A phenylalanine near the end of a helix stood out in the site studied here, its ring flanked by a cysteine, a serine and a lysine. It belonged to the target, 2-amino-4-hydroxy-6-hydroxymethyldihydropteridine pyrophosphokinase from Caldimicrobium sp., an enzyme of folate biosynthesis. All structures and changes in binding described here were predicted by computation, and none was measured.

The target sequence was: MVCAPPTTLKKVYLALGTNLGDRIKNLRLALSQLRERGVHILKVSKVYESPPLGFESQNLFLNLVLLAETSLSPQALFFEAKCVEFSLGRKRVQDYADREIDIDIIFYEDLIIDTEYLKIPHPRALERAFVMLPLLEIASEFIHPGFGLTIKELAKNFERSLNNQEIWEYKAIPEDFL

The starting binder, a miniprotein of 67 residues, was: FKEFKKFLKKFKKDEYFSPFYKYFEKQFKKLENYKKGKNTDFTEEDYKIFLEDFRSFLRLYKFYKKQ

Predicted structure:
């Protein structure tokens, strides 16, 4: 017998990234604020470090992926994630700046959403080692709703592109990180 | 409803908020039809979701304005 909560909880995967300021503190604060906003974190990947993709910066990124449950709709989750970004220092000026935190929705259950502001599954996730490596770690058997293949199978299909990307595990993680 | 529509219209031309305006405009029209008893697949659960989406949007708007 399942002891269900009063509201239906949805399984979601979020990707977090940071390349400005105290990067570990930014990740920790983002996790804390997500919890305060109704995102119940179930698993968190290792933290990975990589050079910036798609723009010039001397600041290396730290990235992680998490599995969570939430009663938030996909739209409300997006709005609350953006609130966390602004709370930690996001400006409404240029998006190609270094950033205290970026939060992306990768998956929301098995939904496919394609609107002007919200695309789920995230359209660039399979191309990015800083998303796929953490996903392989915590979600290897998850079935991508767009392809009908597991993350493990998709990583094999994108192996050449993923292996060409510079990335490594970041190991200086404090005991109170979570 | 009229005050809600006026509030949303200020985002129609804003590059950052324009996509959110389209979403809420669509949902608001469904809500109007629901209240008028017209044919709709809009449920009480959909209304509850609409209110929660809007509350989250307003929190985002407050952060954006502080910039």
């Amino acid at each position: 017998m399942v002891c269900a909560p009063p509201t239906t909880l949805k399984k979601v995967y979020l990707a977090l990234g940071t390349n400005l300021g105290d990067r570990i503190k930014n990740l920790r604060l983002a996790l804390s604020q997500l919890r305060e906003r109704g995102v119940h974190i179930l698993k968190v990947s290792k933290v990975y470090e990589s050079p910036p993709l798609g723009f010039e910066s001397q600041n290396l990124f730290l990235n992680l992926v998490l599995l969570a449950e939430t009663s938030l709709s996909p739209q409300a989750l997006f709005f609350e994630a953006k609130c966390v970004e602004f709370s930690l220092g996001r400006k409404r000026v240029q998006d190609y700046a270094d950033r205290e935190i970026d939060i992306d929705i990768i998956f929301y259950e098995d939904l496919i959403i394609d609107t002007e502001y919200l695309k789920i599954p995230h359209p660039r996730a399979l191309e990015r080692a800083f998303v796929m490596l953490p996903l392989l770690e915590i979600a290897s058997e998850f079935i991508h709703p767009g392809f009908g293949l597991t993350i493990k199978e998709l990583a094999k299909n994108f192996e050449r592109s993923l292996n060409n990307q510079e990335i490594w595990e970041y190991k200086a993680i404090p005991e109170d990180f979570l | 409803f009229k005050e809600f529509k006026k509030f949303l219209k200020k985002f129609k031309k804003d590059e950052y908020f324009s996509p959110f305006y389209k979403y809420f405009e669509k949902q608001f029209k469904k809500l109007e039809n629901y209240k008028k008893g017209k044919n709709t697949d809009f449920t009480e659960e959909d209304y509850k979701i609409f209110l929660e989406d809007f509350r989250s949007f307003l929190r985002l708007y407050k952060f954006y304005k502080k910039q």

That phenylalanine was the target's Phe86, and the binder surrounded it with Tyr16, Leu60, Phe63, Tyr64 and Gln67. Further back along the same target helix lay Phe79, met by the binder's Phe20, Phe24, Ser56 and Phe57. Target loops bordered this surface, supplying Ser71 to Ser73, Arg90 to Arg92, and Glu116 and Tyr117. At each step, a script made replacements in the best design so far, called the parent sequence, and the variant was compared with it.

The first step assessed L60R+Y64F+Q67H, and the variant was predicted to bind far less strongly than the parent sequence. All three positions had touched the target's Phe86. Leu60, in the binder's third helix, had also lain against Lys82, while Tyr64 had hydrogen-bonded to the target's Arg92 and the terminal Gln67 to the backbone of Arg90. The variant could not be placed reliably, so its contacts were unknown. An arginine beside a lysine and an aromatic ring may have been unwelcome, as may the loss of the tyrosine hydroxyl, but these effects could not be separated.

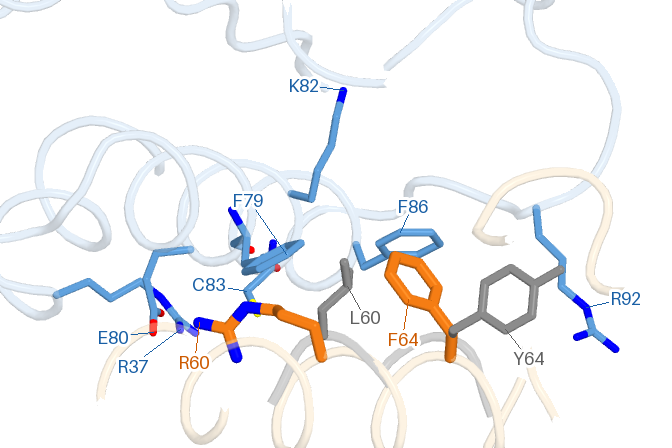
L60R and Y64F are overlaid on the earlier pose near the target's Lys82, Phe86 and Arg92, with old side chains gray, new ones orange and target residues blue. Each close-up shows one of several predicted models, with close polar atoms joined by dashes; the text follows the consensus of the predictions, so the two can differ.

Carrying D53I, the binder was expected to attach less firmly. Asp53, in the third helix, had hydrogen-bonded to the target's Ser73. Isoleucine, which has no polar side-chain atoms, instead rested against Ser73, Gln75 and Phe79. The binder's Glu52 picked up hydrogen bonds to Ser73 and a contact with Ala76, while its Ser56 lost touch with Phe79. Added nonpolar contact apparently did not make up for the aspartate, whose carboxylate suits a serine hydroxyl at the start of a helix.

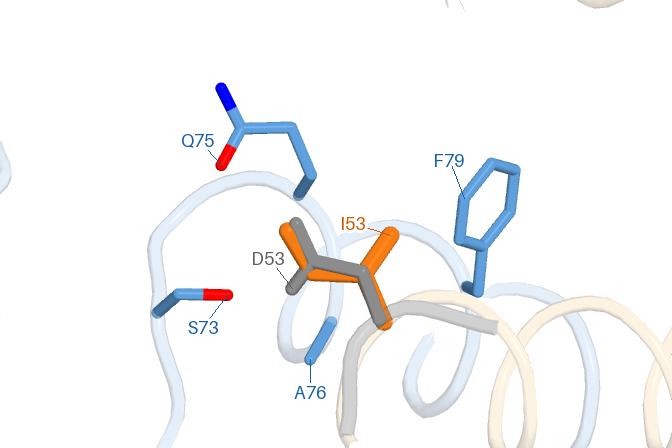
D53I is shown with the target's Ser73, Gln75, Ala76 and Phe79.

With R59M+F63D+Y64L, modelled binding appeared far weaker than that of the parent sequence. In the third helix, Arg59 had formed a salt bridge with the target's Glu80, Phe63 had covered Cys83, Phe86 and Ser87, and Tyr64 had reached Phe86 and Arg92. No trustworthy arrangement of the complex emerged. Removing an ion pair while putting a carboxylate against a largely nonpolar patch could have been costly, although no single replacement could be blamed.

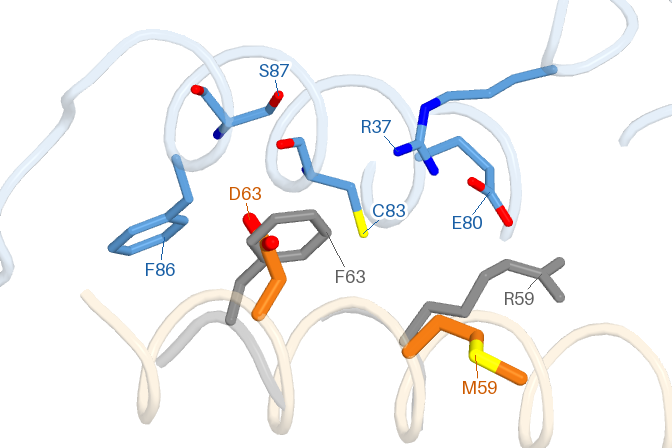
F63D and R59M are overlaid on the earlier pose beside the target's Glu80, Cys83 and Phe86.

For E15D, predicted binding was essentially unchanged. Position 15 lay in a binder loop, and neither glutamate nor the shorter aspartate made lasting contact with the target. The replacement was not kept.

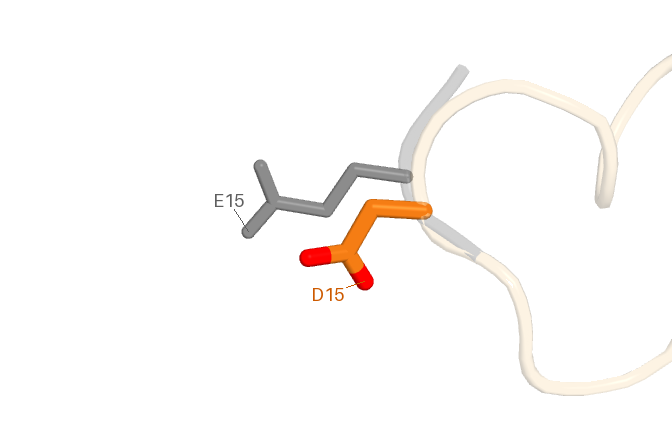
E15D is shown with no target residue close enough to be drawn.

Next came E52Q, which helped binding in the prediction. Glu52, in the third helix, had only grazed the target's Ala76. Glutamine hydrogen-bonded to the backbone of Ser71 and Ser73 and settled against Leu72 and Ala76. An amide can both donate and accept hydrogen bonds, whereas a charged carboxylate can only accept, so glutamine probably matched this exposed backbone better with almost the same shape. This variant became the parent sequence.

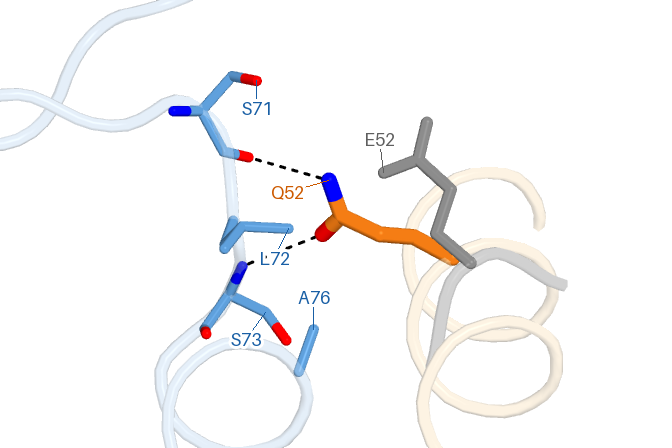
E52Q is shown beside the target's Ser71, Leu72, Ser73 and Ala76.

When F7Y was assessed, the variant was computed to bind less strongly than the parent sequence. Position 7, in the binder's first helix, had no stable contact with the target as either residue, and the only change at the interface was that the binder's Leu60 reached Phe79. The contacts did not explain the result.

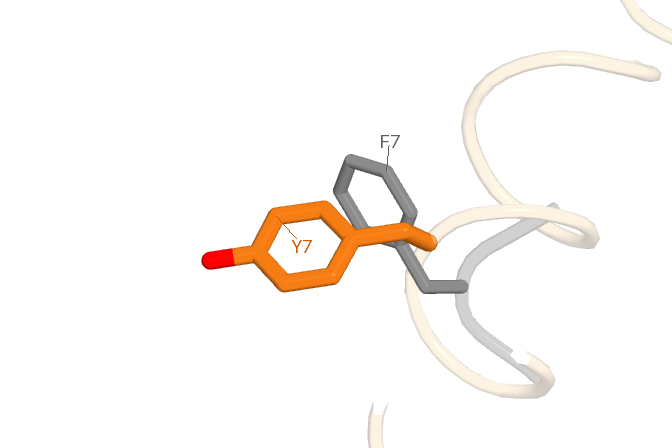
F7Y is shown with no target residue within drawing distance.

With K22H+D53Q+F57L in place, the binder was predicted to hold on far less firmly. Lys22, in the second helix, had paired with the target's Glu116. Asp53 had by now been hydrogen-bonding to both Ser73 and the backbone of Ala76, and Phe57 had leaned on Phe79. The model gave no dependable position for the variant. Histidine is shorter than lysine and mostly neutral, glutamine is longer than aspartate and uncharged, and leucine lacks a ring, so three separate attachments may have been disturbed together.

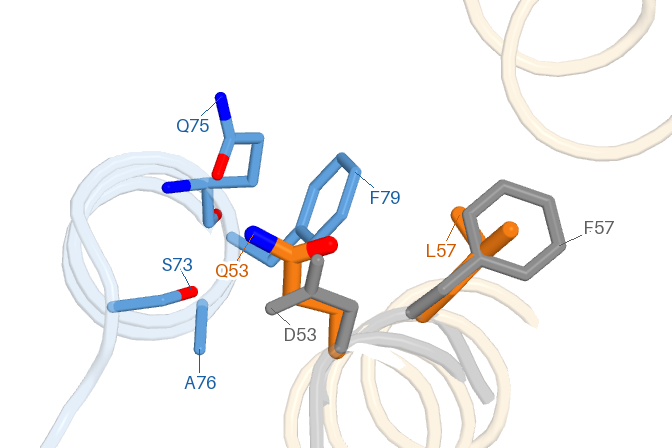
D53Q and F57L are overlaid on the earlier pose near the target's Ser73, Ala76 and Phe79.

E15D, now tried alongside Gln52, seemed in the model to bind about as strongly as the parent sequence. The loop residue again stayed clear of the target, and Glu15 was retained.

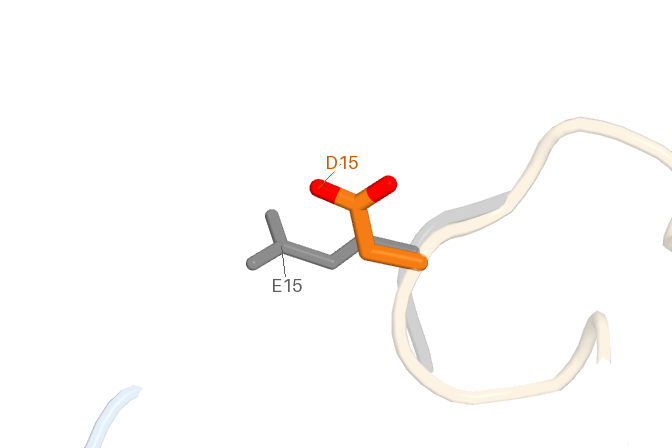
E15D is shown without target residues, none being close enough to draw.

In the R59P variant, predicted binding was severely impaired. Arg59 had sat near the like-charged Arg37 of the target but had also bridged to Glu80, whereas proline merely touched Cys83. The binder's Tyr64 lost Phe86, and new contacts from its Asp14 to Arg92, Tyr23 to Tyr117 and Leu60 to Phe79 did not compensate. Proline lacks the backbone NH that a helix relies on, so the damage could have come from distorting the third helix as well as from losing the salt bridge.

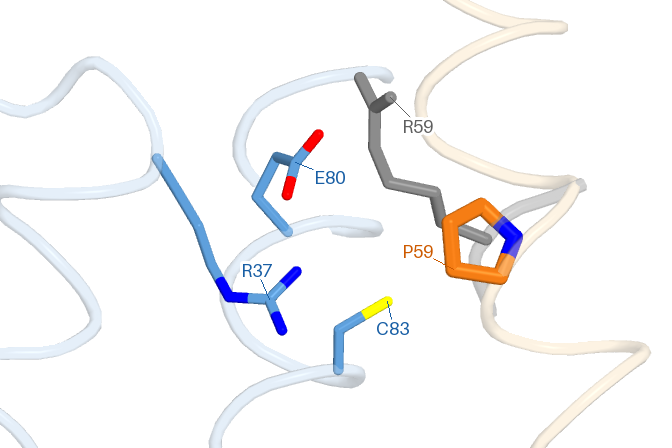
R59P is shown with the target's Arg37, Glu80 and Cys83.

The following step evaluated P19I+I49E+L60W, which greatly hurt computed binding. Pro19, in the second helix, had nestled against the target's Glu116 and Tyr117, and isoleucine hardly reached them. In the third helix, Glu49 met Ser73 more fully than Ile49 had. Trp60 kept the leucine's contacts with Lys82, Cys83 and Phe86 and added Phe79, but the binder's Tyr64 lost its packing against Arg92. The bulky indole may have displaced its neighbours, though the looser fit at position 19 was an equally plausible cause.

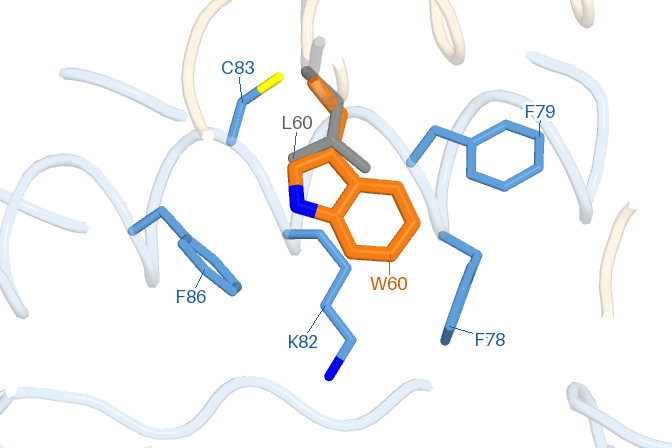
L60W is shown among the target's Phe79, Lys82, Cys83 and Phe86.

Assessed together, F20Y+S56A+L60P gave a variant predicted to bind far less strongly than the parent sequence. Phe20, in the second helix, had fitted against an aromatic cluster formed by the target's Phe78, Phe79 and Tyr117. Ser56 had lain close to Ala76 and Phe79 and hydrogen-bonded to Glu80. The variant's placement was too uncertain to show new contacts. Alanine could not supply the serine's hydrogen bond, and a proline at position 60 may have bent the main binding helix.

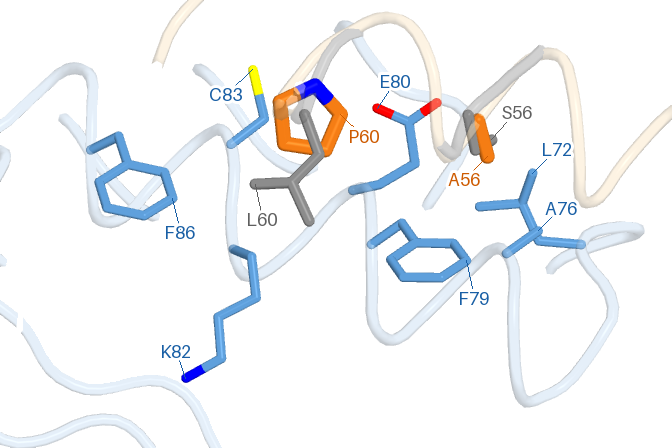
S56A and L60P are shown with the target's Ala76, Phe79, Glu80 and Phe86.

Carrying Y16M, the binder was expected to attach less firmly. This loop position touched the target's Phe86 both before and after, and the binder's Leu60 gained Phe79, so no lost contact accounted for the decline. One possibility was that a flat, rigid ring suited Phe86 better than a flexible methionine did.

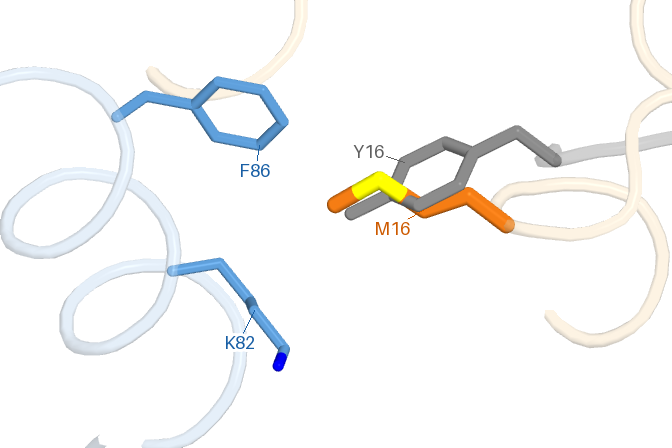
Y16M is shown near the target's Lys82 and Phe86.

The F20Y+Q52R+Q67N variant appeared, by prediction, to bind much more weakly than the parent sequence. Tyr20 kept the same aromatic partners as phenylalanine, though it brought a hydroxyl to them. Arg52 bonded to and rested on the target's Ser71 but gave up the glutamine's contacts with Leu72, Ser73 and Ala76. Asn67 still touched Phe86 but no longer reached Arg90 or Arg92. Both ends of the interface thus lost polar attachments, which may have contributed jointly.

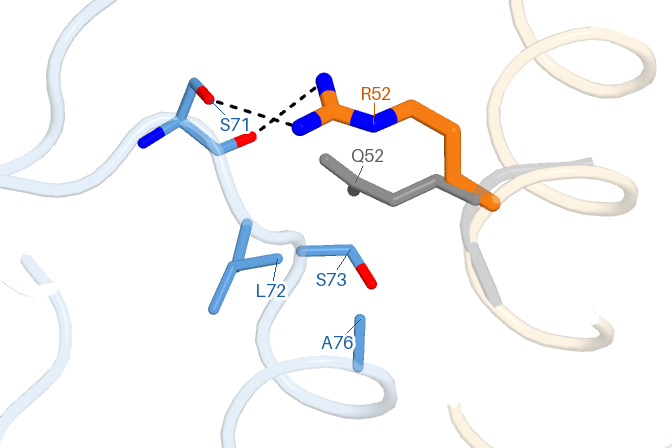
Q52R is shown beside the target's Ser71, Leu72, Ser73 and Ala76.

For F57L+R59Y+L60F, modelled binding was impaired. Leu57 still met the target's Phe79, but Tyr59 only brushed Glu80 and Cys83, and the salt bridge was gone. Phe60 exchanged Cys83 for Phe79 while keeping Lys82 and Phe86, and the binder's Phe63 lost Phe86. The missing ion pair and crowding by the new ring were both reasonable explanations.

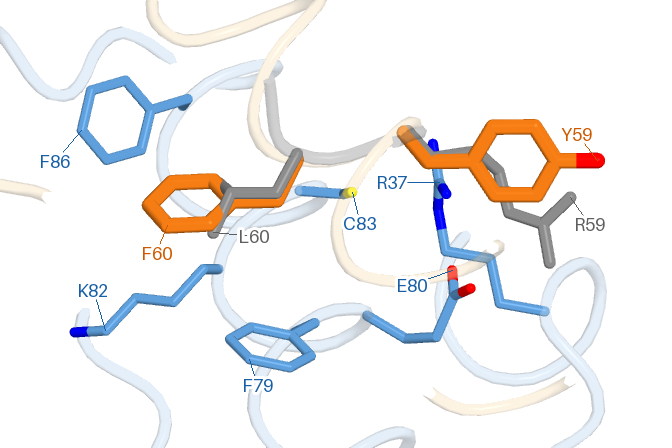
L60F and R59Y are shown with the target's Phe79, Glu80, Lys82, Cys83 and Phe86.

Binding was then evaluated for Y23F+F63I+Q67N, and the combination was predicted to help. Phe23, in the second helix, kept the tyrosine's contact with the target's Gln75 and added Tyr117. The smaller Ile63 held Cys83 and Phe86 while letting go of Ser87. Asn67 gave up the glutamine's packing against Phe86 and Arg92 but hydrogen-bonded to the backbone of Phe86 and Arg90, and the backbone of the binder's Lys65 bonded to Arg92. The end of the third helix may have seated more closely, but no replacement could be credited alone, and Q67N had also appeared in an unfavorable combination. All three entered the parent sequence.

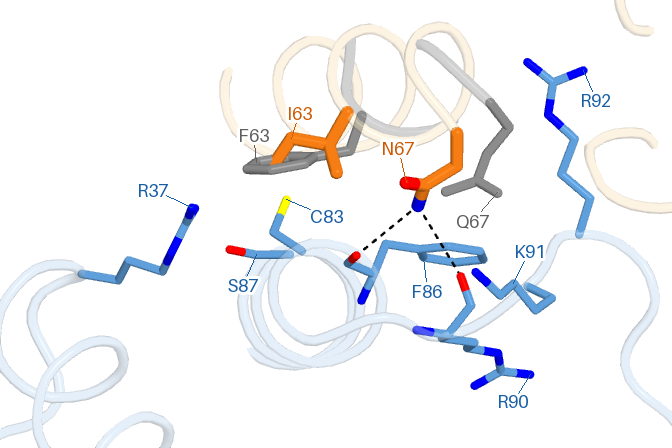
F63I and Q67N are shown near the target's Cys83, Phe86, Arg90 and Arg92.

When F24M+D53W+K65E was assessed, the variant was computed to bind less strongly than the parent sequence. Met24, in the second helix, lost the phenylalanine's contact with the target's Phe79. Trp53 spread over Gln75, Ala76 and Phe79 but made none of the aspartate's hydrogen bonds, echoing D53I. Glu65 only skimmed Arg92 despite their opposite charges, and the backbone bond there disappeared. Gains from the binder's Gln52 to Ser73 and Leu60 to Phe79 were apparently insufficient.

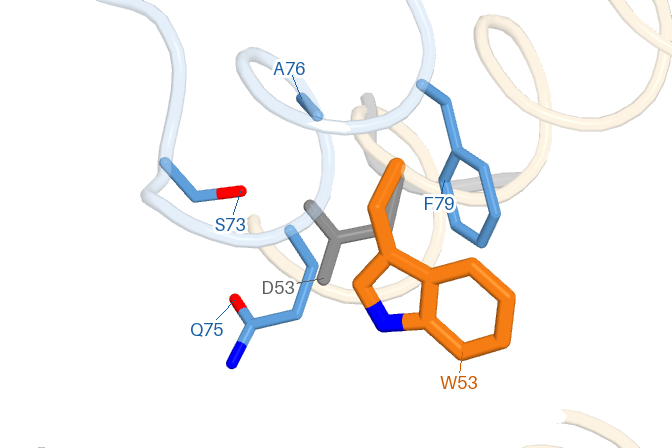
D53W is shown with the target's Ser73, Gln75, Ala76 and Phe79.

Carrying E15D, the updated binder was expected to attach with about equal firmness. Neither acidic side chain engaged the target, and the parent sequence stood.

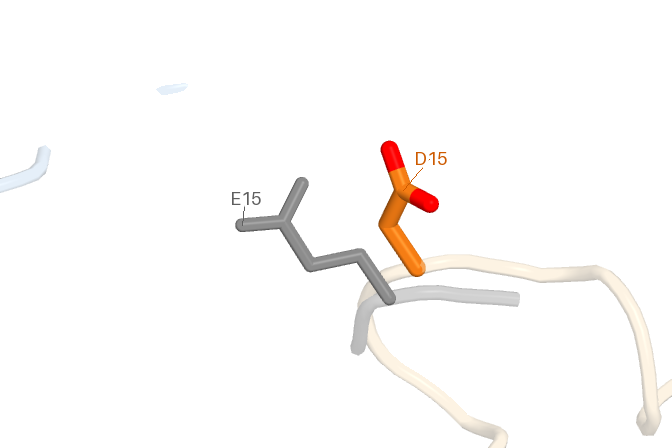
E15D is shown on the binder, with no target residue near enough to appear.

The K26R variant seemed, in the prediction, to bind about as strongly as the parent sequence. Lys26, in the second helix, had made no persistent contact, whereas arginine formed a salt bridge with the target's Glu116. However, the binder's Lys22 lost its own bridge to Glu116 and merely rested against it, so one ion pair had probably just replaced another. New contacts from the binder's Asp53 to Gln75 and Leu60 to Phe79 brought no evident benefit, and the replacement was not kept.

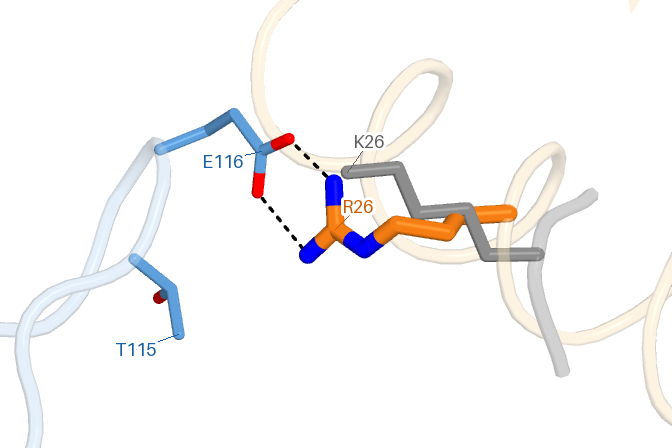
K26R is shown beside the target's Thr115 and Glu116.

The best design overall therefore carried Y23F+E52Q+F63I+Q67N. It was predicted to bind far better than the starting binder, and its interface was modelled with confidence.

Its sequence was: FKEFKKFLKKFKKDEYFSPFYKFFEKQFKKLENYKKGKNTDFTEEDYKIFLQDFRSFLRLYKIYKKN

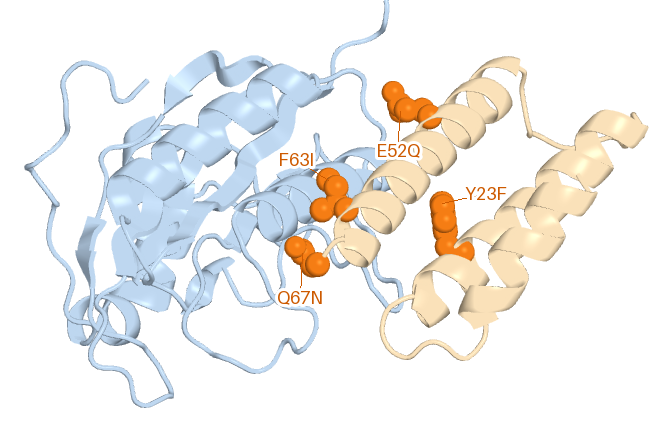
The final complex is shown with the target pale blue, the binder pale orange and the side chains that differ from the start as orange spheres.

Taken together, the predictions favored a nonpolar centre with well-fitted polar edges. The target's Phe79 and the neighbouring Tyr117 were served by the binder's phenylalanines at 20, 23, 24 and 57, together with Pro19. Phe86 was served by tyrosines at 16 and 64 and by medium-sized aliphatic residues, Leu60 and Ile63. At the edges, the favored binder offered Gln52 and Asp53 to the stretch from Ser71 to Ala76, Ser56 and Arg59 to Glu80, a positive charge to Glu116, and Asn67 and its own backbone to the region from Phe86 to Arg92. Single replacements supported the amide at 52, the aspartate at 53 and the ring at 16 most directly, while the other preferences rested largely on combinations or on modelled contacts.

The predictions disfavored proline within the third helix, nonpolar side chains at 53, loss of the arginine at 59, and a hydroxyl on Phe7 away from the interface. Less certainly, they disfavored charge at 60 or 63 and a large ring at 60. Extra contacts were no guarantee of better predicted binding, particularly when they displaced a hydrogen bond or salt bridge that the binder already had.